User: The target is a DUF3786 domain-containing protein from Candidatus Faecousia sp., possibly just one domain of it.

Target sequence: MRPSNYDLQAQAAGHSFAAQDLDAIAARFALRRDETYLYLELLHEPLRLSRADGAAERLHGGVWMPAPFGAAMTAYDLLSNPNGFPVLAGQWCSHDSFNAVQAGTLQGQLKASVTPPAAQHFSGRIDRLRQAVARLGGTPTDGPGDFSAVLPVLPFFPVLLRFWEADDEFPAQLQFLWDRNSMRYLTYETSFYTHRAILDRLLEADM

Starting nanobody: EVQLVESGGGLVQAGGSLRLSCVASGINSSLYPLAWYRQPPGNERDWVATIYKSKTKYADSVKGRFTVSRDNAKNTLYLQMNSLEPEDTATYYCWDYTRAIWGQGTLVTVSS

Predicted structure:
């Protein structure tokens, strides 16, 4: 089995995470812990992080298995904040509003890949999206579009999803909105990985 | 459905005390992070305090004067405010991090 670039990146990030004072992290974020792992919840699913090397595992179908790259990177960033729970503004901003210095390579690559296929999957199937969101612990909310919901990336870190059904002029569209203060707590690059993690979980929940 | 309802606001003299309540329904509030915010007249909402499980965190401007606590049997979050100053005048809100849900707010006015 050959490691991908993402596998190597997650491994390096995990080692960096594990080199921190993990008992302090657990106390700071009120995480359960044992001799081997820190435990948390990501999108309503148990996640554990190895104290030895930071390796992330999800509890899926009663079995601990490797967590997806985006889930791992999201957890590492959010739990590395030295001030504990984020201080959020309670105001939603478009993801692009954070992008002034990150145009180019990463953003261009991500425009090509992640939200259009997921939007197409749920096109004409909005009730399935509502059910998938509910399985991720999401909470429907009022707002623009045909469906909006708040997703608990972590219990203390919400992200908003909006969905528009296709019409005669435009295909179905999916948008993420972020609290105004979100990029104090994770990198803009990691926020794209968070989008991937959410979308993968939505598609999985629909199976 | 989750709802948060604040109460306990009112008019108080500088140096006085008030206790605010936030009653949660539709969730077990002991399992989810909750916060107090305040919005002074003509200003943006400011974070005051957070509680999640047994862990609390406070804004520097209220440390030592305000205490957040929870009564799990009543599913209620409290904010005990002591040594109130006129600058504490604001509408106080309870907020659920996980669902991004606000309560309706309760007004505190501190007179000099």
């Amino acid at each position: 089995m050959r490691p991908s670039n993402y596998d190597l990146q997650a491994q390096a990030a995990g080692h960096s995470f594990a080199a921190q004072d993990l008992d302090a992290i657990a106390a700071r974020f009120a995480l359960r812990r044992d001799e081997t792992y820190l435990y948390l919840e990501l999108l309503h699913e148990p996640l554990r992080l190895s104290r030895a090397d930071g390796a992330a595992e999800r509890l899926h179908g009663g079995v601990w298995m490797p967590a997806p790259f985006g889930a791992a990177m999201t957890a590492y960033d959010l739990l590395s904040n030295p001030n504990g729970f984020p201080v959020l503004a309670g105001q939603w901003c478009s993801h692009d509003s954070f992008n002034a210095v990150q145009a180019g390579t990463l953003q261009g690559q991500l425009k090509a890949s992640v939200t259009p296929p997921a939007a197409q999957h749920f096109s004409g199937r909005i009730d399935r999206l509502r059910q998938a969101v509910a399985r991720l612990g999401g909470t429907p909310t009022d707002g623009p579009g045909d469906f909006s919901a708040v997703l608990p990336v972590l219990p203390f870190f919400p992200v908003l999803l909006r969905f528009w059904e296709a019409d005669d002029e435009f295909p179905a569209q999916l948008q993420f909105l972020w609290d105004r203060n979100s990029m104090r707590y994770l990198t803009y690059e990691t926020s794209f990985y968070t989008h991937r993690a959410i979308l993968d979980r939505l598609l999985e929940a629909d199976m | 459905e989750v709802q948060l309802v604040e109460s306990g606001g009112g008019l108080v003299q500088a140096g006085g005390s008030l206790r605010l309540s936030c009653v949660a329904s539709g969730i077990n509030s002991s399992l989810y992070p909750l916060a107090w915010y305040r919005q002074p007249p003509g200003n943006e909402r400011d974070w005051v305090a957070t509680i999640y499980k047994s862990k609390t965190k406070y804004a520097d401007s209220v440390k030592g004067r305000f205490t957040v606590s929870r009564d799990n049997a009543k599913n209620t979050l409290y904010l005990q405010m002591n040594s109130l100053e006129p600058e504490d005048t604001a509408t106080y809100y309870c907020w659920d991090y996980t669902r991004a849900i606000w309560g309706q707010g309760t007004l505190v006015t501190v007179s000099s």

Where does the nanobody sit?

Model: It is modelled against the target's loops around Phe85 to Leu88 and Pro155 to Phe156, with neighbouring strands and a helix end. All structures and outcomes here are computed predictions about the interface, not measurements. Numbering runs sequentially along each chain, without an antibody scheme.

User: The binder's CDR3 Tyr97 hydrogen-bonds to the target's Pro86 backbone and touches Pro86, Leu88 and Phe156. Would binding suffer with Tyr97Asn?

Model: Yes, predicted binding suffers greatly, so the starting design remains the current lead. The candidate cannot be placed reliably. Asparagine may be too short to reach that backbone or cover the nearby hydrophobic surface.

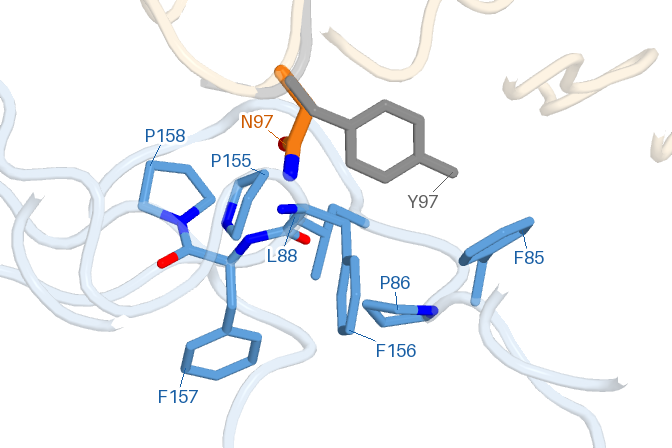
Tyr97Asn laid onto the earlier pose, with the old side chain gray, the new one orange, and target residues including Pro86, Leu88 and Phe156 blue. These views use one predicted model apiece and draw its polar contacts as dashes; only those that persist from model to model count as bonds in the text.

User: In CDR2, Tyr52 rests against target Phe85 and Phe156. Tag Tyr52Phe as better, worse or a tie.

Model: Far worse, as predicted. The ring keeps target Phe85 but loses Phe156. Only the hydroxyl is removed, so it may help position the ring.

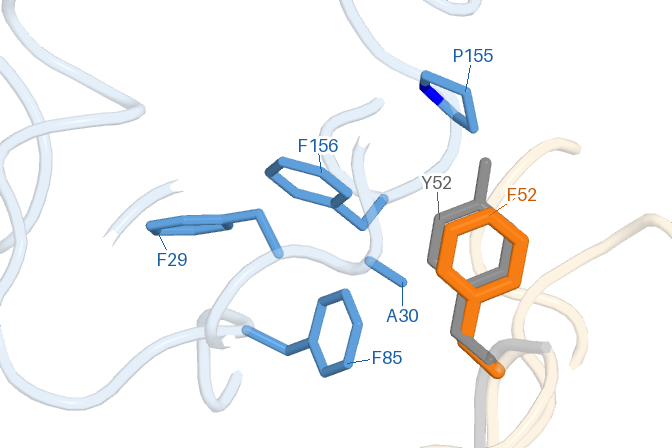
Tyr52Phe beside target Phe85 and Phe156.

User: CDR3's Thr98 touches target Pro152 and hydrogen-bonds to the Pro155 backbone. Changing it along with Tyr52, is binding worse or better with Tyr52Val + Thr98Tyr?

Model: Much worse in the prediction. Val52 touches only target Phe85. Tyr98 hydrogen-bonds to target His44 and meets Pro152 and Pro155, but the backbone bonds disappear, as do other CDR2 contacts. Either mutation could be responsible.

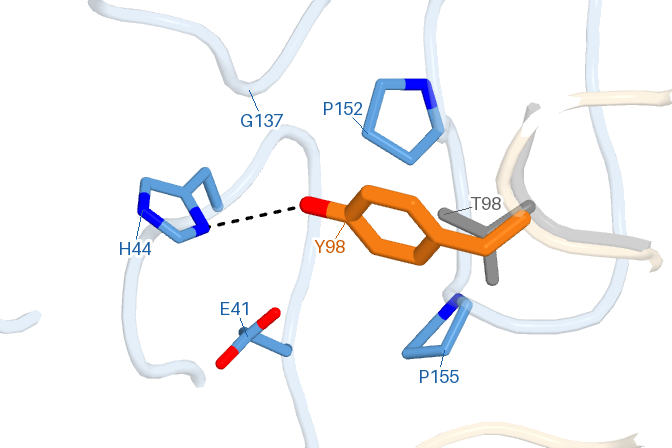
Thr98Tyr near target His44, Pro152 and Pro155.

User: CDR1's Pro33 lies against target Pro155 and Phe156. How does Pro33Val affect the bound state?

Model: The modelled bound state is strongly destabilised. Valine keeps those partners, but the nanobody shifts and CDR2 loses contacts with target Ala30, Phe85 and Phe156. Proline's rigid ring probably helps set the fit.

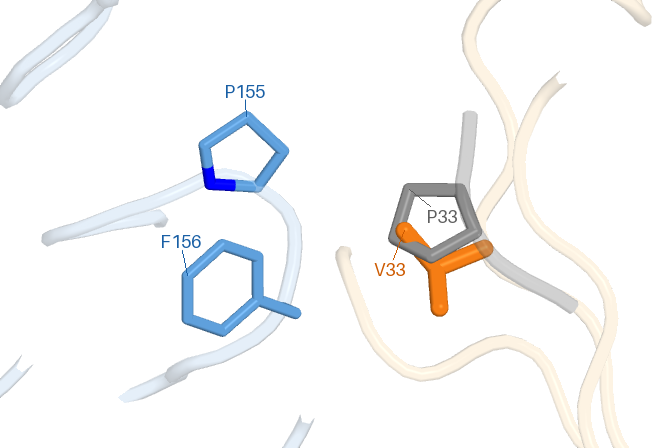
Pro33Val beside target Pro155 and Phe156.

User: Ala100 in CDR3 touches target Trp92 and Val150. Would Ala100Leu hurt binding?

Model: Yes, computed binding worsens sharply. Leucine adds target Thr141, but binder Thr98 loses its hydrogen bonds to the target's Pro155 backbone. The extra bulk seems to displace the loop.

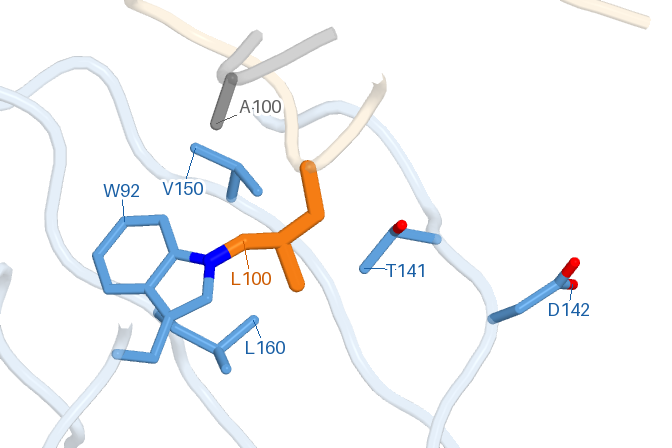
Ala100Leu among target Trp92, Thr141 and Val150.

User: CDR2's Lys53 touches target Ala30 and hydrogen-bonds to its backbone. Is Lys53Gly better, worse or a tie?

Model: Worse, by prediction. Glycine makes no lasting contact. Binder Tyr52 trades target Phe156 for Phe29 and the Arg28 backbone, while binder Lys55 leaves target Phe85. The gains apparently fall short of the losses.

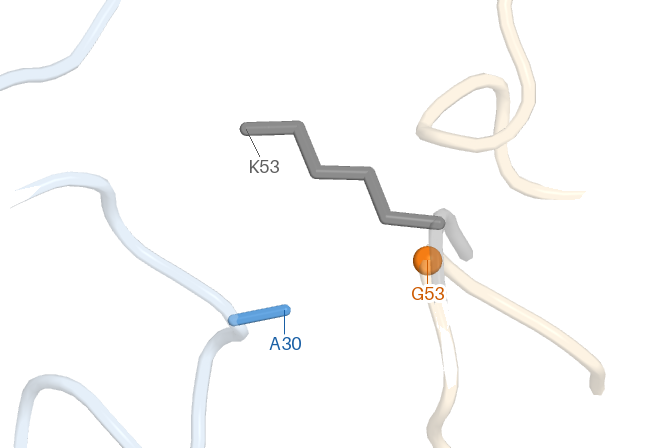
Lys53Gly next to target Ala30.

User: Back at Pro33, against target Pro155 and Phe156, is binding worse or better with Pro33Phe?

Model: It is predicted to be far worse, and no dependable binding arrangement emerges. A phenyl ring may crowd a space that suits compact proline.

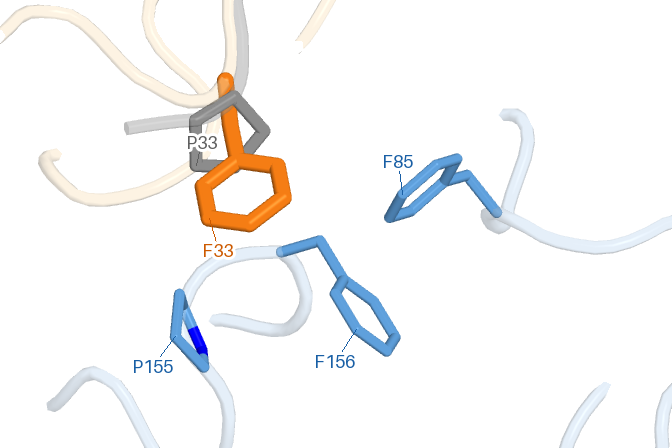
Pro33Phe with target Phe85, Pro155 and Phe156.

User: Arg99 in CDR3 leans on target Thr139. How would you characterise the impact of Arg99Trp on the bound state?

Model: The predicted bound state is greatly destabilised, and the nanobody's placement becomes uncertain. A rigid indole may fit less easily than flexible arginine, though the original contact hardly explains so large an effect.

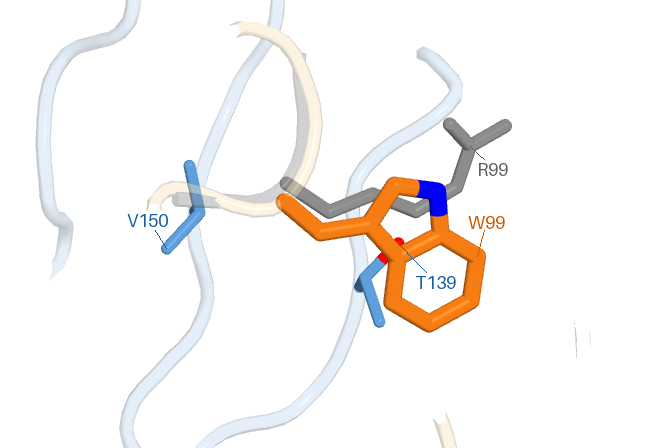
Arg99Trp near target Thr139 and Val150.

User: Would binding suffer with Pro33Phe + Arg99Thr, changing the residues that meet target Pro155, Phe156 and Thr139?

Model: Yes, it is expected to suffer badly, with no trustworthy pose. Pro33Phe does that alone, so this says little about threonine.

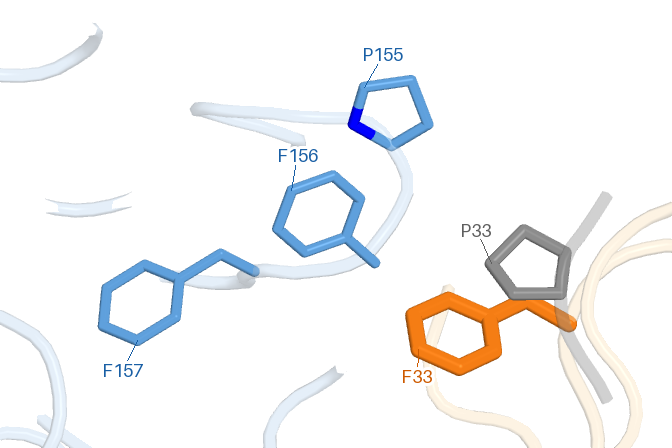
Pro33Phe beside target Pro155, Phe156 and Phe157.

User: Tyr52Arg replaces the ring touching target Phe85 and Phe156. Better, worse or tie?

Model: Far worse in the modelling, so the starting design is still the current lead. No convincing complex forms. A flexible, charged side chain probably substitutes poorly for tyrosine on this aromatic patch.

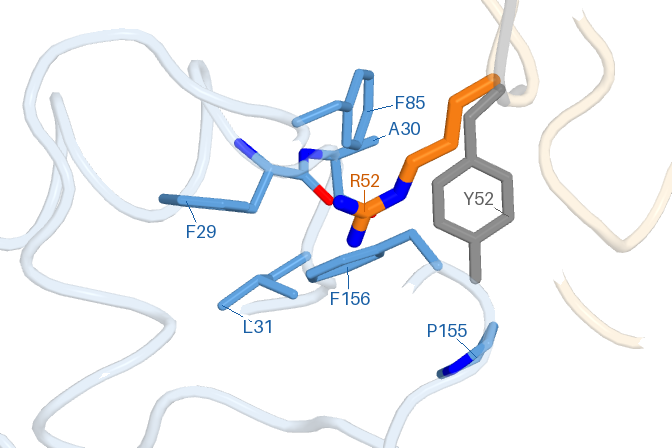
Tyr52Arg laid onto the earlier pose, near target Phe29, Phe85 and Phe156.

User: In CDR2, Lys53 holds target Ala30 and Lys55 touches target Phe85. Is binding worse or better with Lys53Gly + Lys55His?

Model: Predicted binding is better, and this candidate becomes the current lead. His55 hydrogen-bonds to the target's Ala27 backbone and touches Ala30, while Gly53 has no steady partner. Binder Tyr52 leaves target Phe156 for Phe29, Ala30 and a bond to the Arg28 backbone; binder Lys57 loses its bond to target Asn83. Since Lys53Gly alone is worse, histidine likely tips the balance by securing the helix end. Whether it needs the glycine is untested.

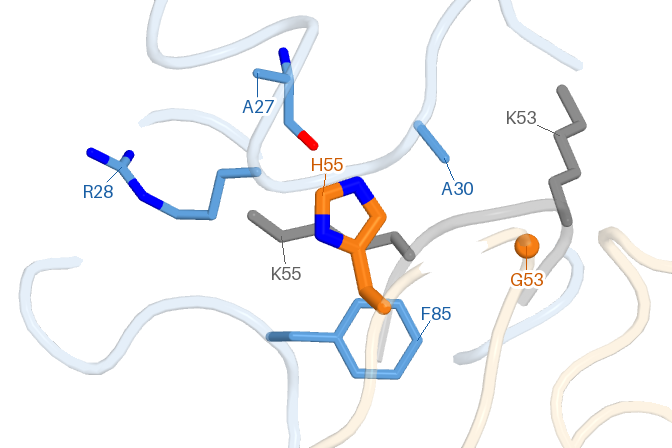
Lys53Gly + Lys55His with target Ala27, Arg28, Ala30 and Phe85.

User: Tyr97 now touches target Phe85, Leu88 and Phe156 and bonds to the Pro86 backbone. Thr98 touches target Pro152 and Pro155, bonding to the latter's backbone. What does Tyr97Ile + Thr98Leu do to the bound state?

Model: It is heavily destabilised in the prediction. Ile97 reaches only target Pro158, and Leu98 stays against target Pro152 and Pro155. Losing the hydrogen bonds to the backbone is a plausible cause, though neither mutation is isolated.

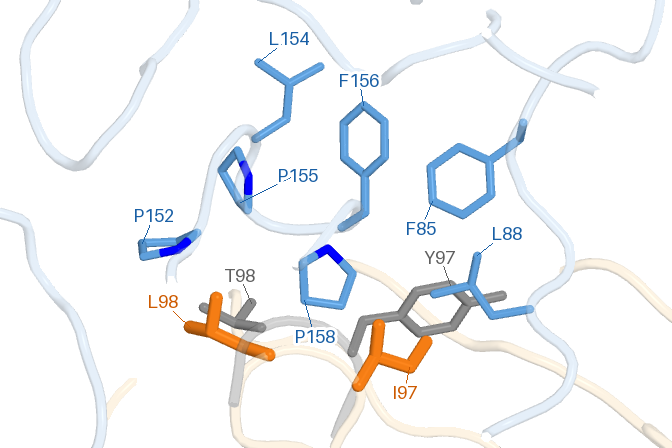
Tyr97Ile + Thr98Leu near target Leu88, Pro152, Pro155 and Pro158.

User: In the current lead, Pro33 meets target Phe85 and Phe156. Would binding suffer with Pro33Leu?

Model: Yes, severely, according to the prediction. The candidate has no reliable pose, perhaps because leucine is hard to accommodate between those rings.

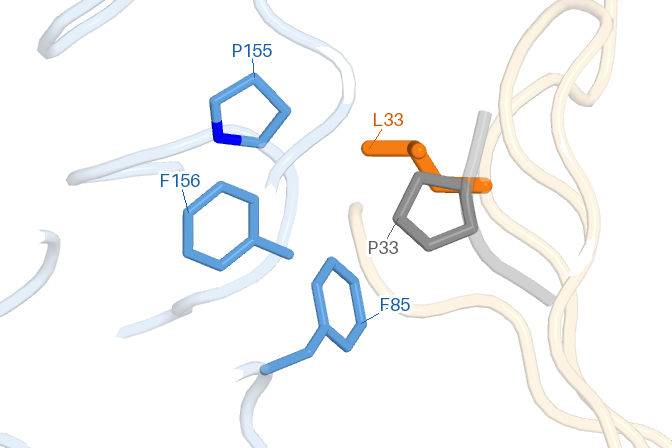
Pro33Leu beside target Phe85, Pro155 and Phe156.

User: Tyr97 still bonds to the target's Pro86 backbone amid Phe85, Leu88 and Phe156. Tag Tyr97Gln as better, worse or a tie.

Model: Better, as computed, and it joins Lys53Gly + Lys55His in the current lead. Gln97 hydrogen-bonds to the backbones of target Pro86 and Phe156 while touching Leu88 and Phe156. Binder Tyr32 gains target Pro155 and a bond to Glu41, although binder Thr50 leaves target Phe85 and binder Thr98 loses its backbone-to-backbone bond. Glutamine seems to bridge the target loops, with reach that asparagine lacks and a polar tip that isoleucine lacks.

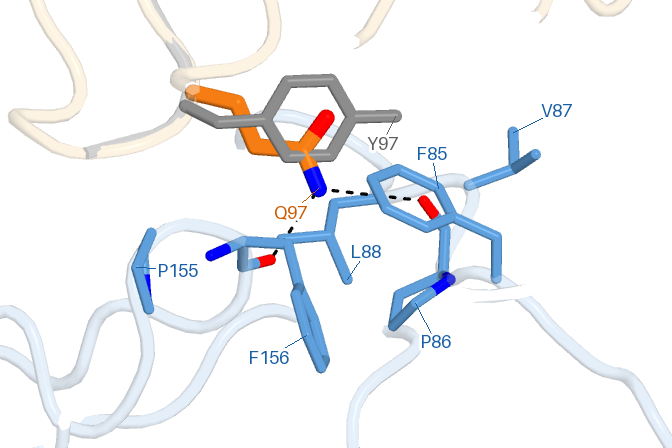
Tyr97Gln among target Pro86, Leu88 and Phe156.

User: With Gln97 present, Pro33 touches target Phe85, Pro155 and Phe156. How does Pro33Leu affect this bound state?

Model: The modelled bound state is destabilised, so proline stays. Leucine keeps target Phe85 and Phe156 but loses Pro155. The bonds from binder Tyr32 to target Glu41 and from binder Lys57 to target Phe85 also go, though Lys57 regains target Asn83. Again, proline appears to position its neighbours.

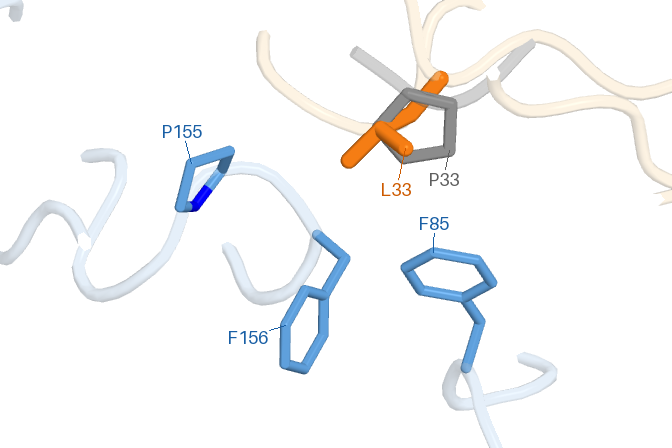
Pro33Leu near target Phe85, Pro155 and Phe156.

User: Which design comes out best overall?

Model: The one carrying Lys53Gly + Lys55His + Tyr97Gln, which is predicted to bind far better than the start.

Its sequence: EVQLVESGGGLVQAGGSLRLSCVASGINSSLYPLAWYRQPPGNERDWVATIYGSHTKYADSVKGRFTVSRDNAKNTLYLQMNSLEPEDTATYYCWDQTRAIWGQGTLVTVSS

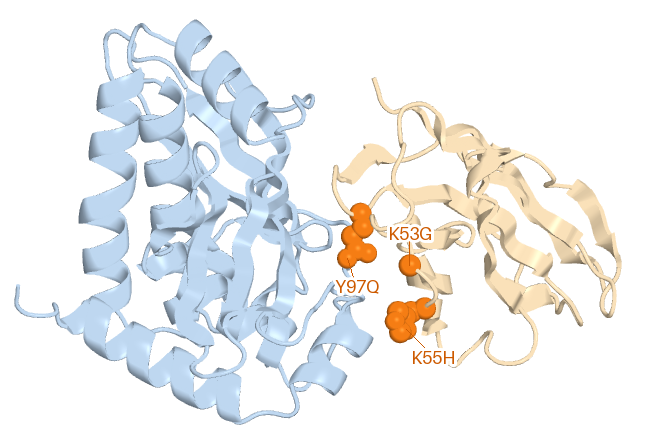
The whole final complex, with the target pale blue, the binder pale orange and the side chains changed from the start as orange spheres.

User: What does this target want from a binder?

Model: The predictions favor polar side chains that reach exposed target backbone beside hydrophobic patches. In CDR3, Gln97 links target Pro86 and Phe156, and Thr98 holds target Pro155. In CDR2, Tyr52 and His55 bond to target Arg28 and Ala27 respectively, with the tyrosine ring covering target Phe29 and Phe85.

They also favor compact residues at binder Pro33 and Ala100. The framework contributes through Tyr37, Trp47 and Glu44, which meet target Leu88, Val87 and Arg180 respectively, though no candidate tests them.

The changes to avoid, on these predictions, are replacing binder Pro33 or Tyr52, enlarging Ala100, putting tryptophan at 99, shortening 97 to asparagine, removing Lys53 on its own, and making 97 and 98 both purely hydrophobic.